# Fitting a nanobody to a DUF6318 protein

A glutamate, flanked by an arginine and an isoleucine, sits on a strand near the end of our target, the DUF6318 domain-containing protein from Actinotalea. Glutamate can offer a partner a charged tip, a short hydrocarbon stem and backbone hydrogen bonds.

The target sequence: MRRGTLQVVMTVLSLCATSVALSGCSDPAAPRPTTPPATSAAPSPSATPTPTPTPDAATPPERPDMSQVDAATAEAVATYFLELYPYAYATGDLTEWRALSHPECIFCASVITNVEQMVAAGEHWEGGTATIESAEVVASVPEAFDVTVVTVEEPSILVDADGITAKSADGGRGTSHVIVTAHDGDWRVREIEVE

The starting binder, a 118-residue nanobody: ELQLVESGGGLVQAGGSLTVSCAASGFTFSLYRMGWSRQAPGKERELVAYINLFGITKYEDTVKGRFTISRDNAKNTLYLQMNSLKPEDTAMYYCARLNYYSNKPTYWGQGTQVTVSG

Folding the sequences together gives this model.
């Protein structure tokens, strides 16, 4: 079960077994470890999209206070970044995602690419809201933290340019290692590894 | 300029010990996964040990229990302590800065030769 969640979030190079340019293995489902497994804390109704439960995926998450370099702030940054994931896929807004992505973060870059392709195709994802069950620093050095985050994602659907459901992704519960750095107080997500 | 400079190689008898080290400069050493690769004559280069920024280590099976990788972030230095050396450990040893996700080297040093005579 462990990997399933991440496969939903990442159409990771490894998952396709081939280093294909497009991860044709599909998935873009792409919500987060898709999921963050696209399960969901607030249950997602499907069709009549109604609830705006806790932040539906199109509502931007609130930016935490990032002024301190400590474990609590690392946990908040990691949590915030994982909440940005469904938001980026729902809206195409990569502003905060780019601002927090470390230049060497492969996961971060893949999301940017996927979201840009989604927007160019006139598509968006709905659902996939992530609920954070826990976030804990499990290792640290000065200016870097390994944060283990457990999320539950709601299911999600890809809506194409004609408004038709083109794909769906299951949600689920997943565990991620979010590596954050705070060099000179500048917080960045250095990498994400899903269990 | 990014530099990885290995030292400490040499000739050692089988069963002996040797420590090689790598001085890093030109990047924030403490924030990178680092490793040692080796290339024996006629063989492909292989990653034998790595250590992440938090001190977690991994070893290739053929060196596990004999080799110890460590880092000193205050001195920007990576180490490989090699014990119980075998002729099969004869190789050029390279310090490498690794991509965190794939463990693929993004930079190499020039290498230091370790020769184990039997």
């Amino acid at each position: 079960m462990r990997r399933g969640t991440l496969q939903v979030v990442m159409t990771v190079l490894s998952l396709c077994a081939t280093s294909v340019a497009l991860s044709g293995c599909s998935d873009p489902a792409a919500p987060r470890p898709t999921t963050p497994p696209a399960t969901s804390a607030a249950p997602s109704p499907s069709a009549t999209p109604t609830p705006t439960p806790t932040p539906d995926a199109a509502t931007p998450p609130e930016r935490p206070d990032m002024s301190q370099v400590d474990a609590a702030t690392a946990e908040a940054v990691a949590t915030y970044f994982l909440e940005l994931y469904p938001y980026a896929y729902a809206t195409g807004d990569l502003t905060e995602w780019r601002a927090l992505s470390h230049p060497e973060c492969i996961f971060c870059a893949s999301v940017i690419t996927n979201v840009e392709q989604m927007v160019a195709a006139g598509e968006h994802w709905e659902g996939g809201t992530a609920t954070i069950e826990s976030a804990e620093v499990v290792a640290s050095v000065p200016e870097a933290f390994d944060v283990t985050v457990v999320t539950v994602e709601e299911p999600s659907i890809l809506v194409d340019a004609d408004g038709i459901t083109a794909k769906s992704a299951d949600g689920g519960r997943g565990t991620s290692h979010v590596i954050v750095t705070a060099h000179d107080g500048d917080w960045r997500v250095r990498e994400i590894e899903v269990e | 300029e990014l530099q990885l400079v290995e030292s400490g190689g040499g000739l050692v008898q089988a069963g002996g010990s040797l420590t090689v080290s790598c001085a890093a400069s030109g990047f924030t050493f403490s924030l990178y996964r680092m490793g040692w690769s080796r290339q024996a004559p006629g063989k492909e280069r292989e990653l034998v040990a790595y250590i992440n920024l938090f001190g977690i280590t991994k070893y290739e099976d053929t060196v596990k229990g004999r080799f110890t990788i460590s880092r000193d972030n205050a001195k920007n230095t990576l180490y490989l302590q090699m014990n119980s050396l075998k002729p099969e450990d004869t190789a050029m040893y390279y310090c490498a800065r690794l991509n965190y996700y794939s463990n693929k080297p993004t930079y190499w040093g020039q290498g230091t030769q370790v020769t184990v005579s039997g």

That glutamate is the target's Glu191. Numbering is sequential along each chain, and CDR1, CDR2 and CDR3 are the nanobody's binding loops. Every structure and binding effect here is computed, not measured. Each round edits the parent sequence, meaning the best design so far.

## Round 1

Would the L53N, F54Y, Y100K variant bind better or worse than the starting design?

Prediction: Worse.

These replacements alter two hydrophobic CDR2 residues and put a charge in CDR3. Neither design settles into a reliable pose, so contacts cannot explain the difference. The starting design remains the parent.

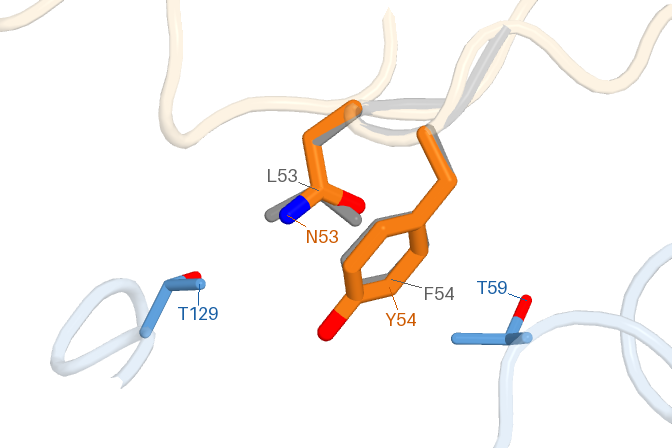
F54Y and L53N near target Thr59 and Thr129, with the old binder laid onto the new pose, old side chains gray, new ones orange and target residues blue. Here and below, any dashes link polar atoms that lie close in one sampled model; the text follows the consensus of the predictions, so the two can differ.

## Round 2

With R33S, N99L and Y101L, does the nanobody hold onto the target as well as before?

Prediction: Yes, and far better.

A defined pose appears. In CDR3, Leu99 rests on target Glu191, while Leu101 packs against target His177, Ile179, Glu191, Ile192 and Glu193 and makes a backbone hydrogen bond to Glu191. Leucine plausibly suits these isoleucines and glutamate stems. Ser33 in CDR1 makes no lasting contact, though removing its arginine may also matter. All three replacements carry forward.

Elsewhere in this pose, the binder's Leu31 and Tyr32 meet target Arg190, its Arg97 pairs with target Glu104, and its Phe54 and Tyr100 touch target Asp146.

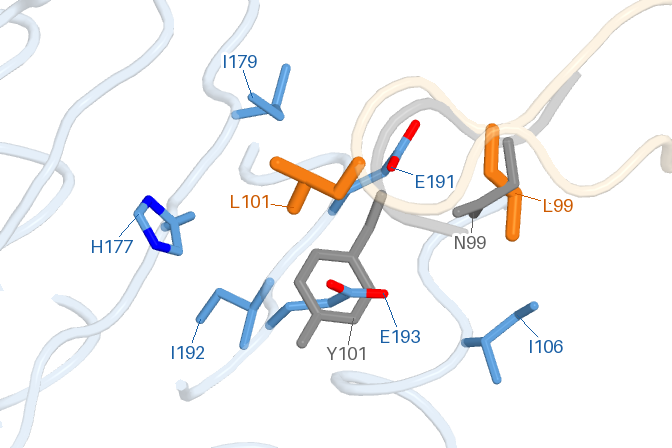
Y101L and N99L near target Ile179, Glu191 and Glu193, with the old binder laid onto the new pose.

## Round 3

How would you rate S33T, L99N and L101Y: helps, hurts, or neutral?

Prediction: Hurts greatly.

Binder Asn99 trades packing for a hydrogen bond to target Glu191. Binder Tyr101 bonds to target Asp146 and the Val178 backbone, but loses the Ile192 contact and the backbone bond to Glu191. Binder Thr33 stays unengaged. The new polar contacts apparently do not repay the losses.

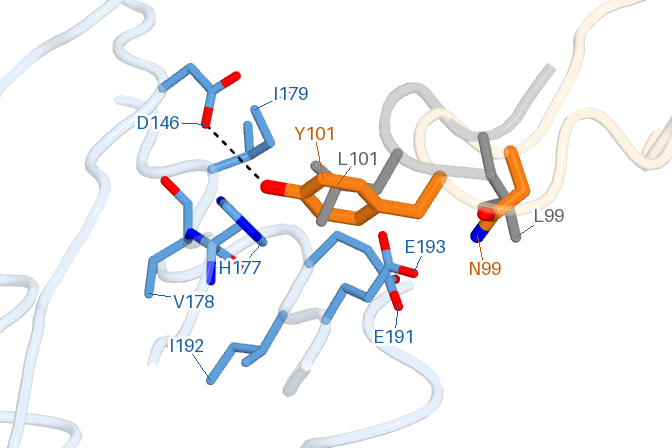
L101Y and L99N beside target Asp146, Val178, Glu191 and Ile192.

## Round 4

Would a variant with L98Y, L101I and P105A, all in CDR3, bind the target better or worse than the parent sequence?

Prediction: Far worse than the parent.

The pose shifts. Binder Ile101 touches only target His177 and Glu193, and its backbone bond moves from Glu191 to Glu193. The binder's Leu31 and Tyr100 lose backbone bonds too. Its positions 98 and 105 make no stable contact before or after, but could influence loop shape.

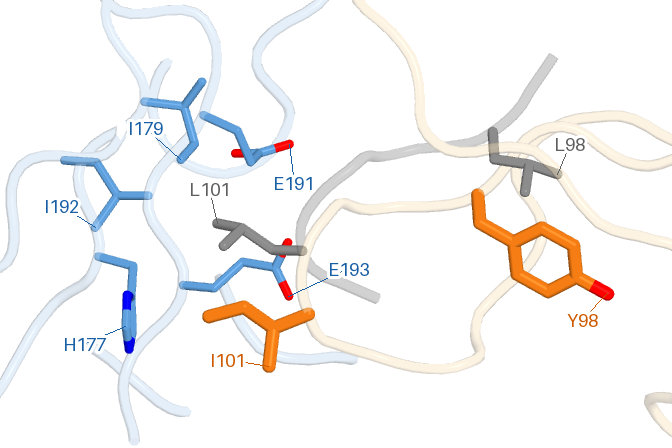
L101I and L98Y with target His177, Ile179, Glu191 and Glu193.

## Round 5

Does the L98Y, S102T variant hold on as well as the parent sequence?

Prediction: No, much less well.

Binder Tyr98 finds no steady partner, and Thr102 only grazes target Glu191 and Glu193. Farther away, binder Leu31 leaves target Glu143 for Thr181 and loses its backbone bond to Arg190. Despite some new contacts, this suggests an indirect disturbance of CDR1.

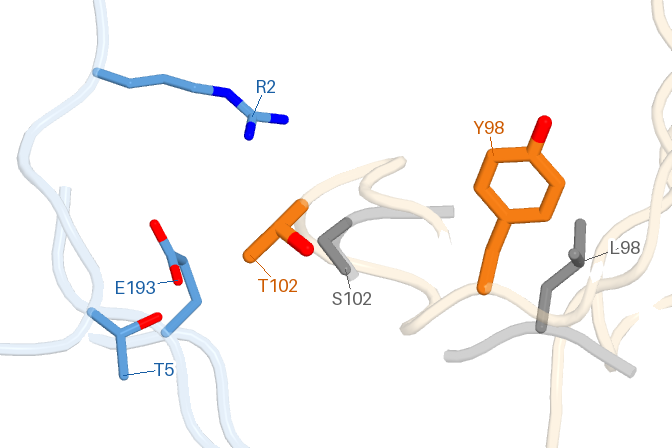
S102T and L98Y with target Arg2, Thr5 and Glu193.

## Round 6

Is the combination of L31H, Y32N and L101V helpful, harmful, or neutral?

Prediction: Very harmful.

In CDR1, His31 gains a hydrogen bond to target His102 but leaves Glu143, and Asn32 bonds to target Arg190 where tyrosine packs against it. Binder Val101 loses target Ile179, Glu191 and Ile192. The pose shifts, moving the CDR3 backbone bonds to target Glu193 and bringing binder Arg97 near target Arg190, where like charges probably repel.

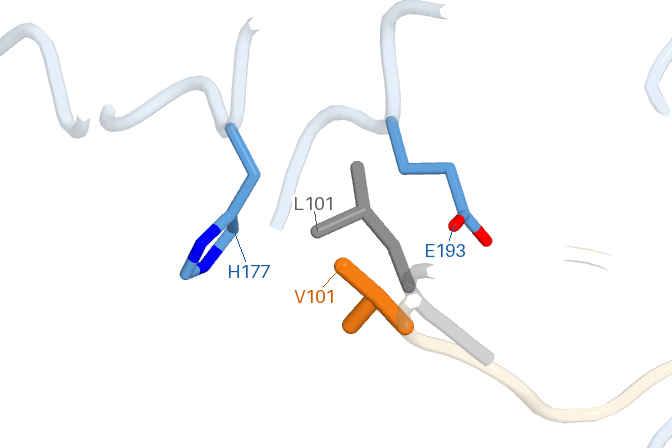
L101V near target His177 and Glu193, with the old binder laid onto the new pose.

## Round 7

Would the F54L, R97Y, S102L variant bind better or worse than its parent?

Prediction: Far worse.

In the parent, binder Phe54 covers target Ala139, Ser140, Val141 and Asp146, binder Arg97 forms a salt bridge with target Glu104, and binder Ser102 brushes target Glu193. The variant has no dependable pose. Losing the ring, the charge or both is a likely cause.

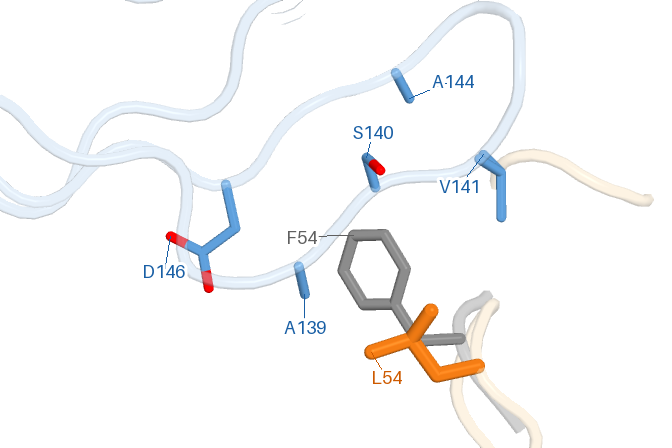
F54L laid onto the parent's pose, near target Ala139, Ser140, Val141 and Asp146.

## Round 8

After L99Y and L101F, is the hold on the target as good as before?

Prediction: No, it is much weaker.

Both binder leucines around target Glu191 become aromatic, and the variant cannot be placed with confidence. Two larger side chains at once may crowd this stretch, which does not rule out either ring alone.

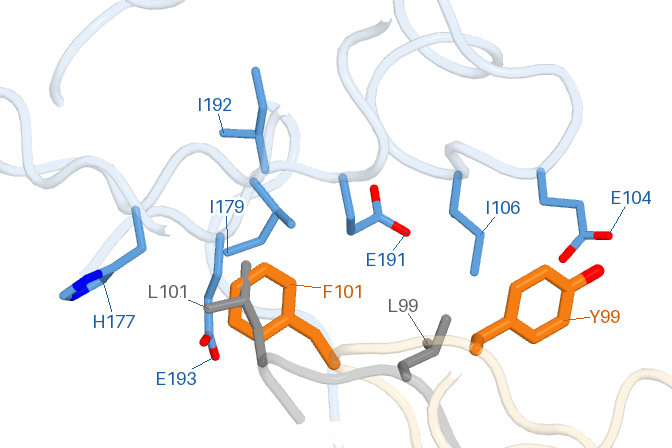
L101F and L99Y among target Ile106, His177, Ile179 and Glu191.

## Round 9

Do L31Y and L99F help, hurt, or change nothing?

Prediction: They hurt.

Binder Tyr31 exchanges target Glu143 for packing on Thr181 and Arg190, while binder Phe99 reaches beyond target Glu191 to Ile106 and Glu193. But the pose moves: binder Leu101 loses target Ile179, and the CDR3 backbone bonds again slide to target Glu193. The extra packing seems to come at the cost of alignment.

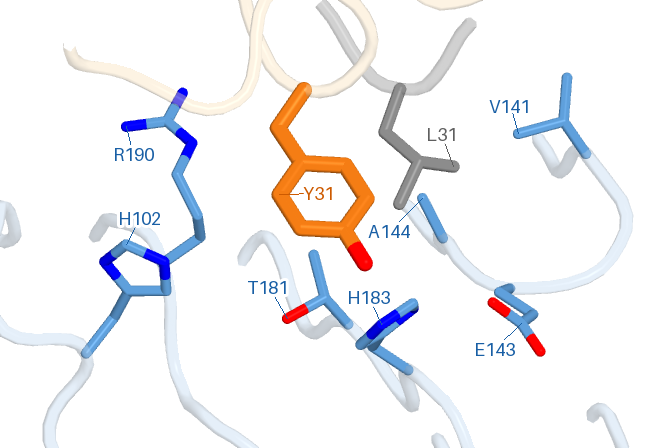
L31Y near target Glu143, Thr181, His183 and Arg190.

## Round 10

Would the L99S, L101R, S102T variant bind better or worse than its parent?

Prediction: Far worse than the parent sequence.

Arginine looks attractive near glutamates, yet binder Arg101 forms no salt bridge. It lies against target Ile106 and Glu191, giving up most of leucine's contacts. Binder Ser99 merely skims target Glu104, and binder Tyr100 loses its bonds to target Asp146 and Glu191. Charge appears a poor substitute for fit here.

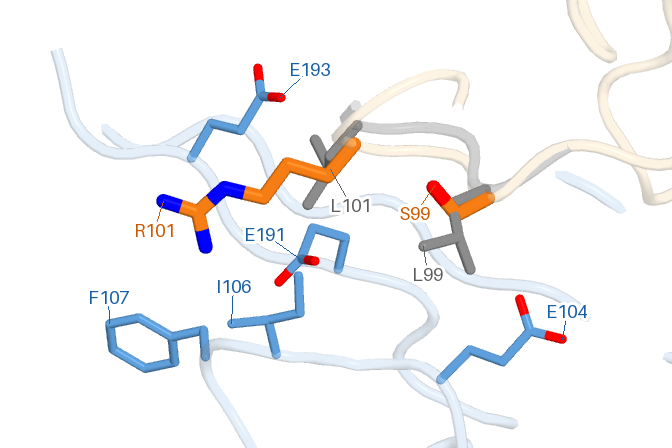
L101R and L99S near target Glu104, Ile106 and Glu191, with the old binder laid onto the new pose.

## Round 11

Does the I56T, S102T variant hold on as well as before?

Prediction: Yes, and even better.

Binder Thr102 packs against target Glu193, which serine only brushes, plausibly through its extra methyl group. Position 56 in CDR2 has no steady contact either way, but may share the credit. Since S102T also appears in round 5, L98Y becomes the likelier culprit there. I56T and S102T join the parent sequence.

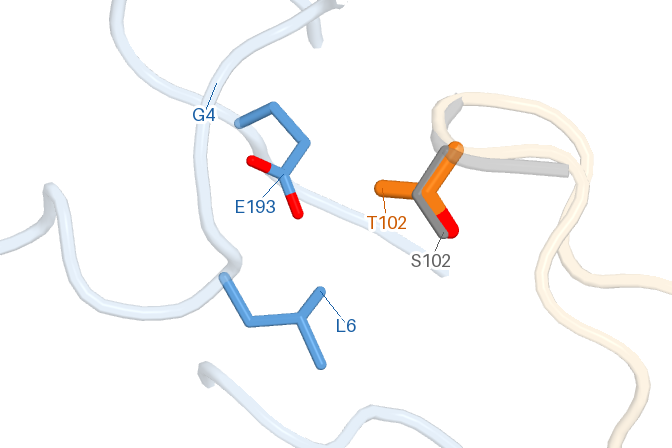
S102T beside target Gly4, Leu6 and Glu193.

## Round 12

How do T56S, L99S and L101I rate: helpful, harmful, or neutral?

Prediction: Strongly harmful.

Binder Ser99 hydrogen-bonds to target Glu191 instead of packing on it. Binder Ile101 keeps its backbone bond to that glutamate but loses target His177 and a backbone bond to Arg3. The binder's Thr102 also stops packing on target Glu193, while its Ser56 remains uninvolved. Thinner CDR3 packing is a reasonable explanation.

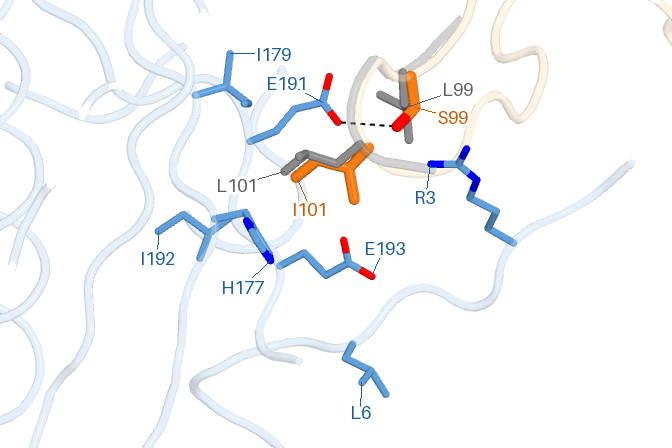
L101I and L99S with target Arg3, His177, Glu191 and Glu193.

## Round 13

Would the Y32F, R97L, Y100W variant bind better or worse?

Prediction: Far worse than its parent.

No trustworthy pose emerges. In the parent, binder Tyr32 and Arg97 both bond to target Glu104, and binder Tyr100 bonds to target Asp146 while leaning on Ile179. The replacements remove two hydroxyls and a positive charge, probably depriving both acids of partners.

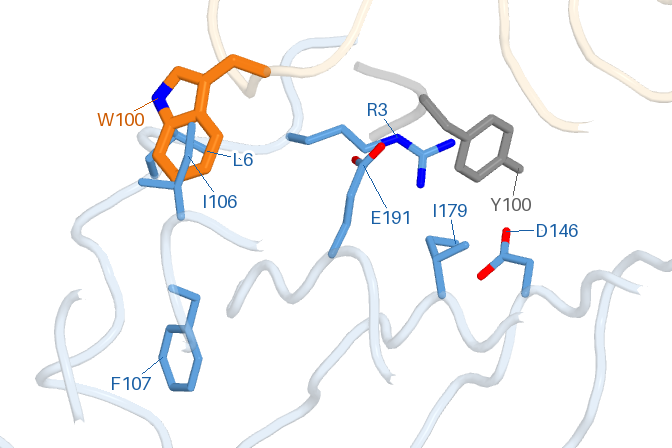
Y100W laid onto the parent's pose, near target Asp146, Ile179 and Glu191.

## Round 14

With L31K, R97Y and L101Q, does the nanobody keep its hold?

Prediction: No, it holds on far less well.

The parent's Leu31 rests on target Glu143 and His183, and its Leu101 on the patch around target Ile179. Both turn polar, and the charge that pairs with target Glu104 disappears. Any of these could matter, and there is no reliable pose to consult.

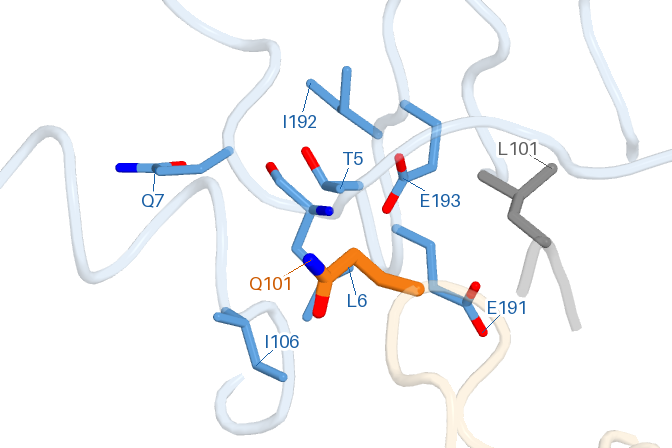
L101Q laid onto the parent's pose, near target Glu191, Ile192 and Glu193.

## Round 15

Do N52T, T57I and N103K help, hurt, or change nothing?

Prediction: They help.

None of these positions, two in CDR2 and one in CDR3, steadily touches the target before or after. However, binder Phe54 extends its packing to target Ala144 and Phe145, so the CDR2 replacements may seat its ring better. All three carry forward.

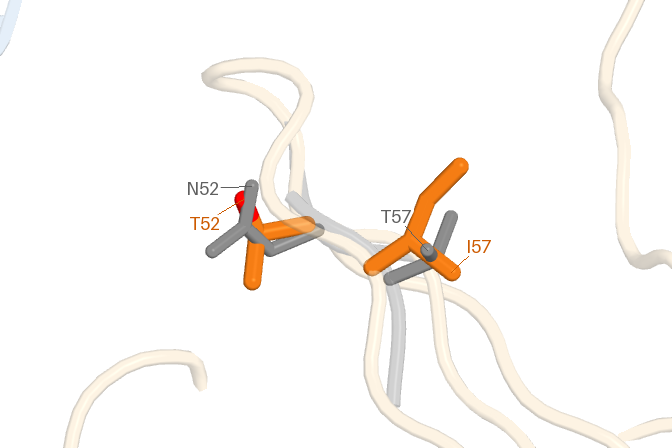
N52T and T57I, with no target residue close enough to draw.

## Round 16

Would the L101Y, T102S variant bind better or worse than the parent sequence?

Prediction: Neither; about the same.

Binder Tyr101 loses target Ile192 but bonds to Asp146 and the Val178 backbone. Unlike in round 3, it keeps the backbone bond to target Glu191, perhaps because binder Leu99 is still present. Binder Ser102 retains only a glancing touch on target Glu193. Gains and losses may cancel, and the parent stays.

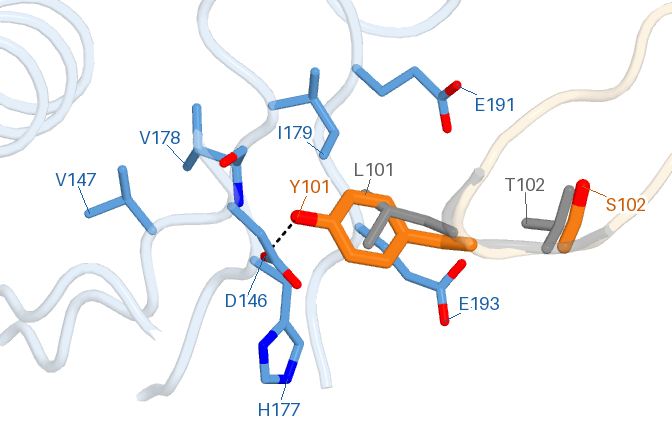
L101Y and T102S near target Asp146, Val178, Glu191 and Glu193.

## Round 17

Does the Y32L, F54R, Y100N variant hold on as well as before?

Prediction: No, far less well.

Three binder rings go: Tyr32 from target Glu104 and Arg190, Phe54 from the patch around target Val141, and Tyr100 from target Asp146 and Ile179. No convincing pose remains, presumably because the replacements cannot reproduce that mix of broad packing and hydrogen bonding.

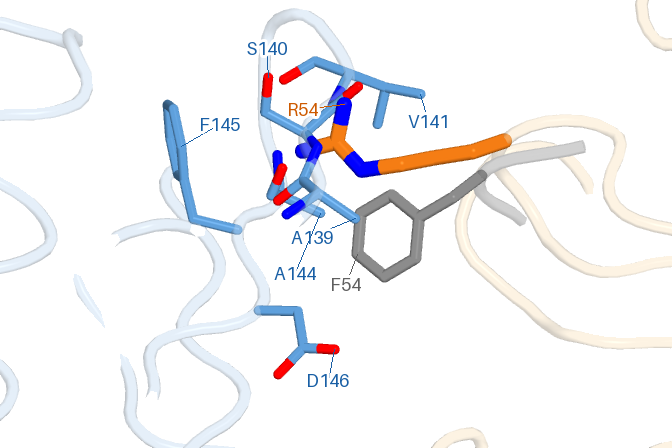
F54R laid onto the parent's pose, near target Ala139, Val141, Ala144 and Phe145.

## What this target wants

The best design comes from round 15. It carries R33S, N52T, I56T, T57I, N99L, Y101L, S102T and N103K, has a confidently modelled interface, and is predicted to bind far better than the start.

Its sequence: ELQLVESGGGLVQAGGSLTVSCAASGFTFSLYSMGWSRQAPGKERELVAYITLFGTIKYEDTVKGRFTISRDNAKNTLYLQMNSLKPEDTAMYYCARLLYLTKKPTYWGQGTQVTVSG

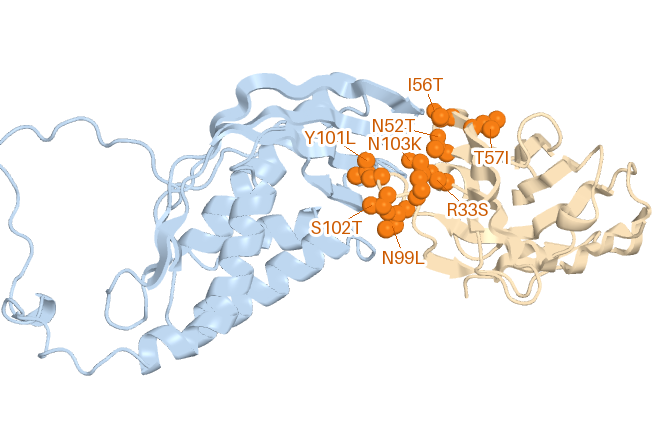
The final complex, with the target pale blue, the binder pale orange and side chains that differ from the start as orange spheres.

The predictions favor a CDR3 whose residues 100 and 101 make backbone hydrogen bonds to target Glu191. Binder Leu99 packs on that glutamate, Leu101 covers the target patch from His177 and Ile179 to Glu193, and the binder's Thr102 adds packing at its edge. Tyrosine is tolerated at binder position 101 in a variant that keeps Leu99 and the backbone bond.

Around this core, they favor binder Phe54 on the largely nonpolar patch near target Val141, and binder Leu31 against target Glu143 and His183. The target's acids receive polar partners: binder Tyr32 and Arg97 for Glu104, and binder Tyr100 for Asp146.

They disfavor small polar or aromatic residues at binder position 99, tyrosine at 98, the loss of Phe54, Arg97 or Tyr100, and changes that slide the backbone bonds to target Glu193. Because every round combines replacements, these preferences for single positions remain inferences.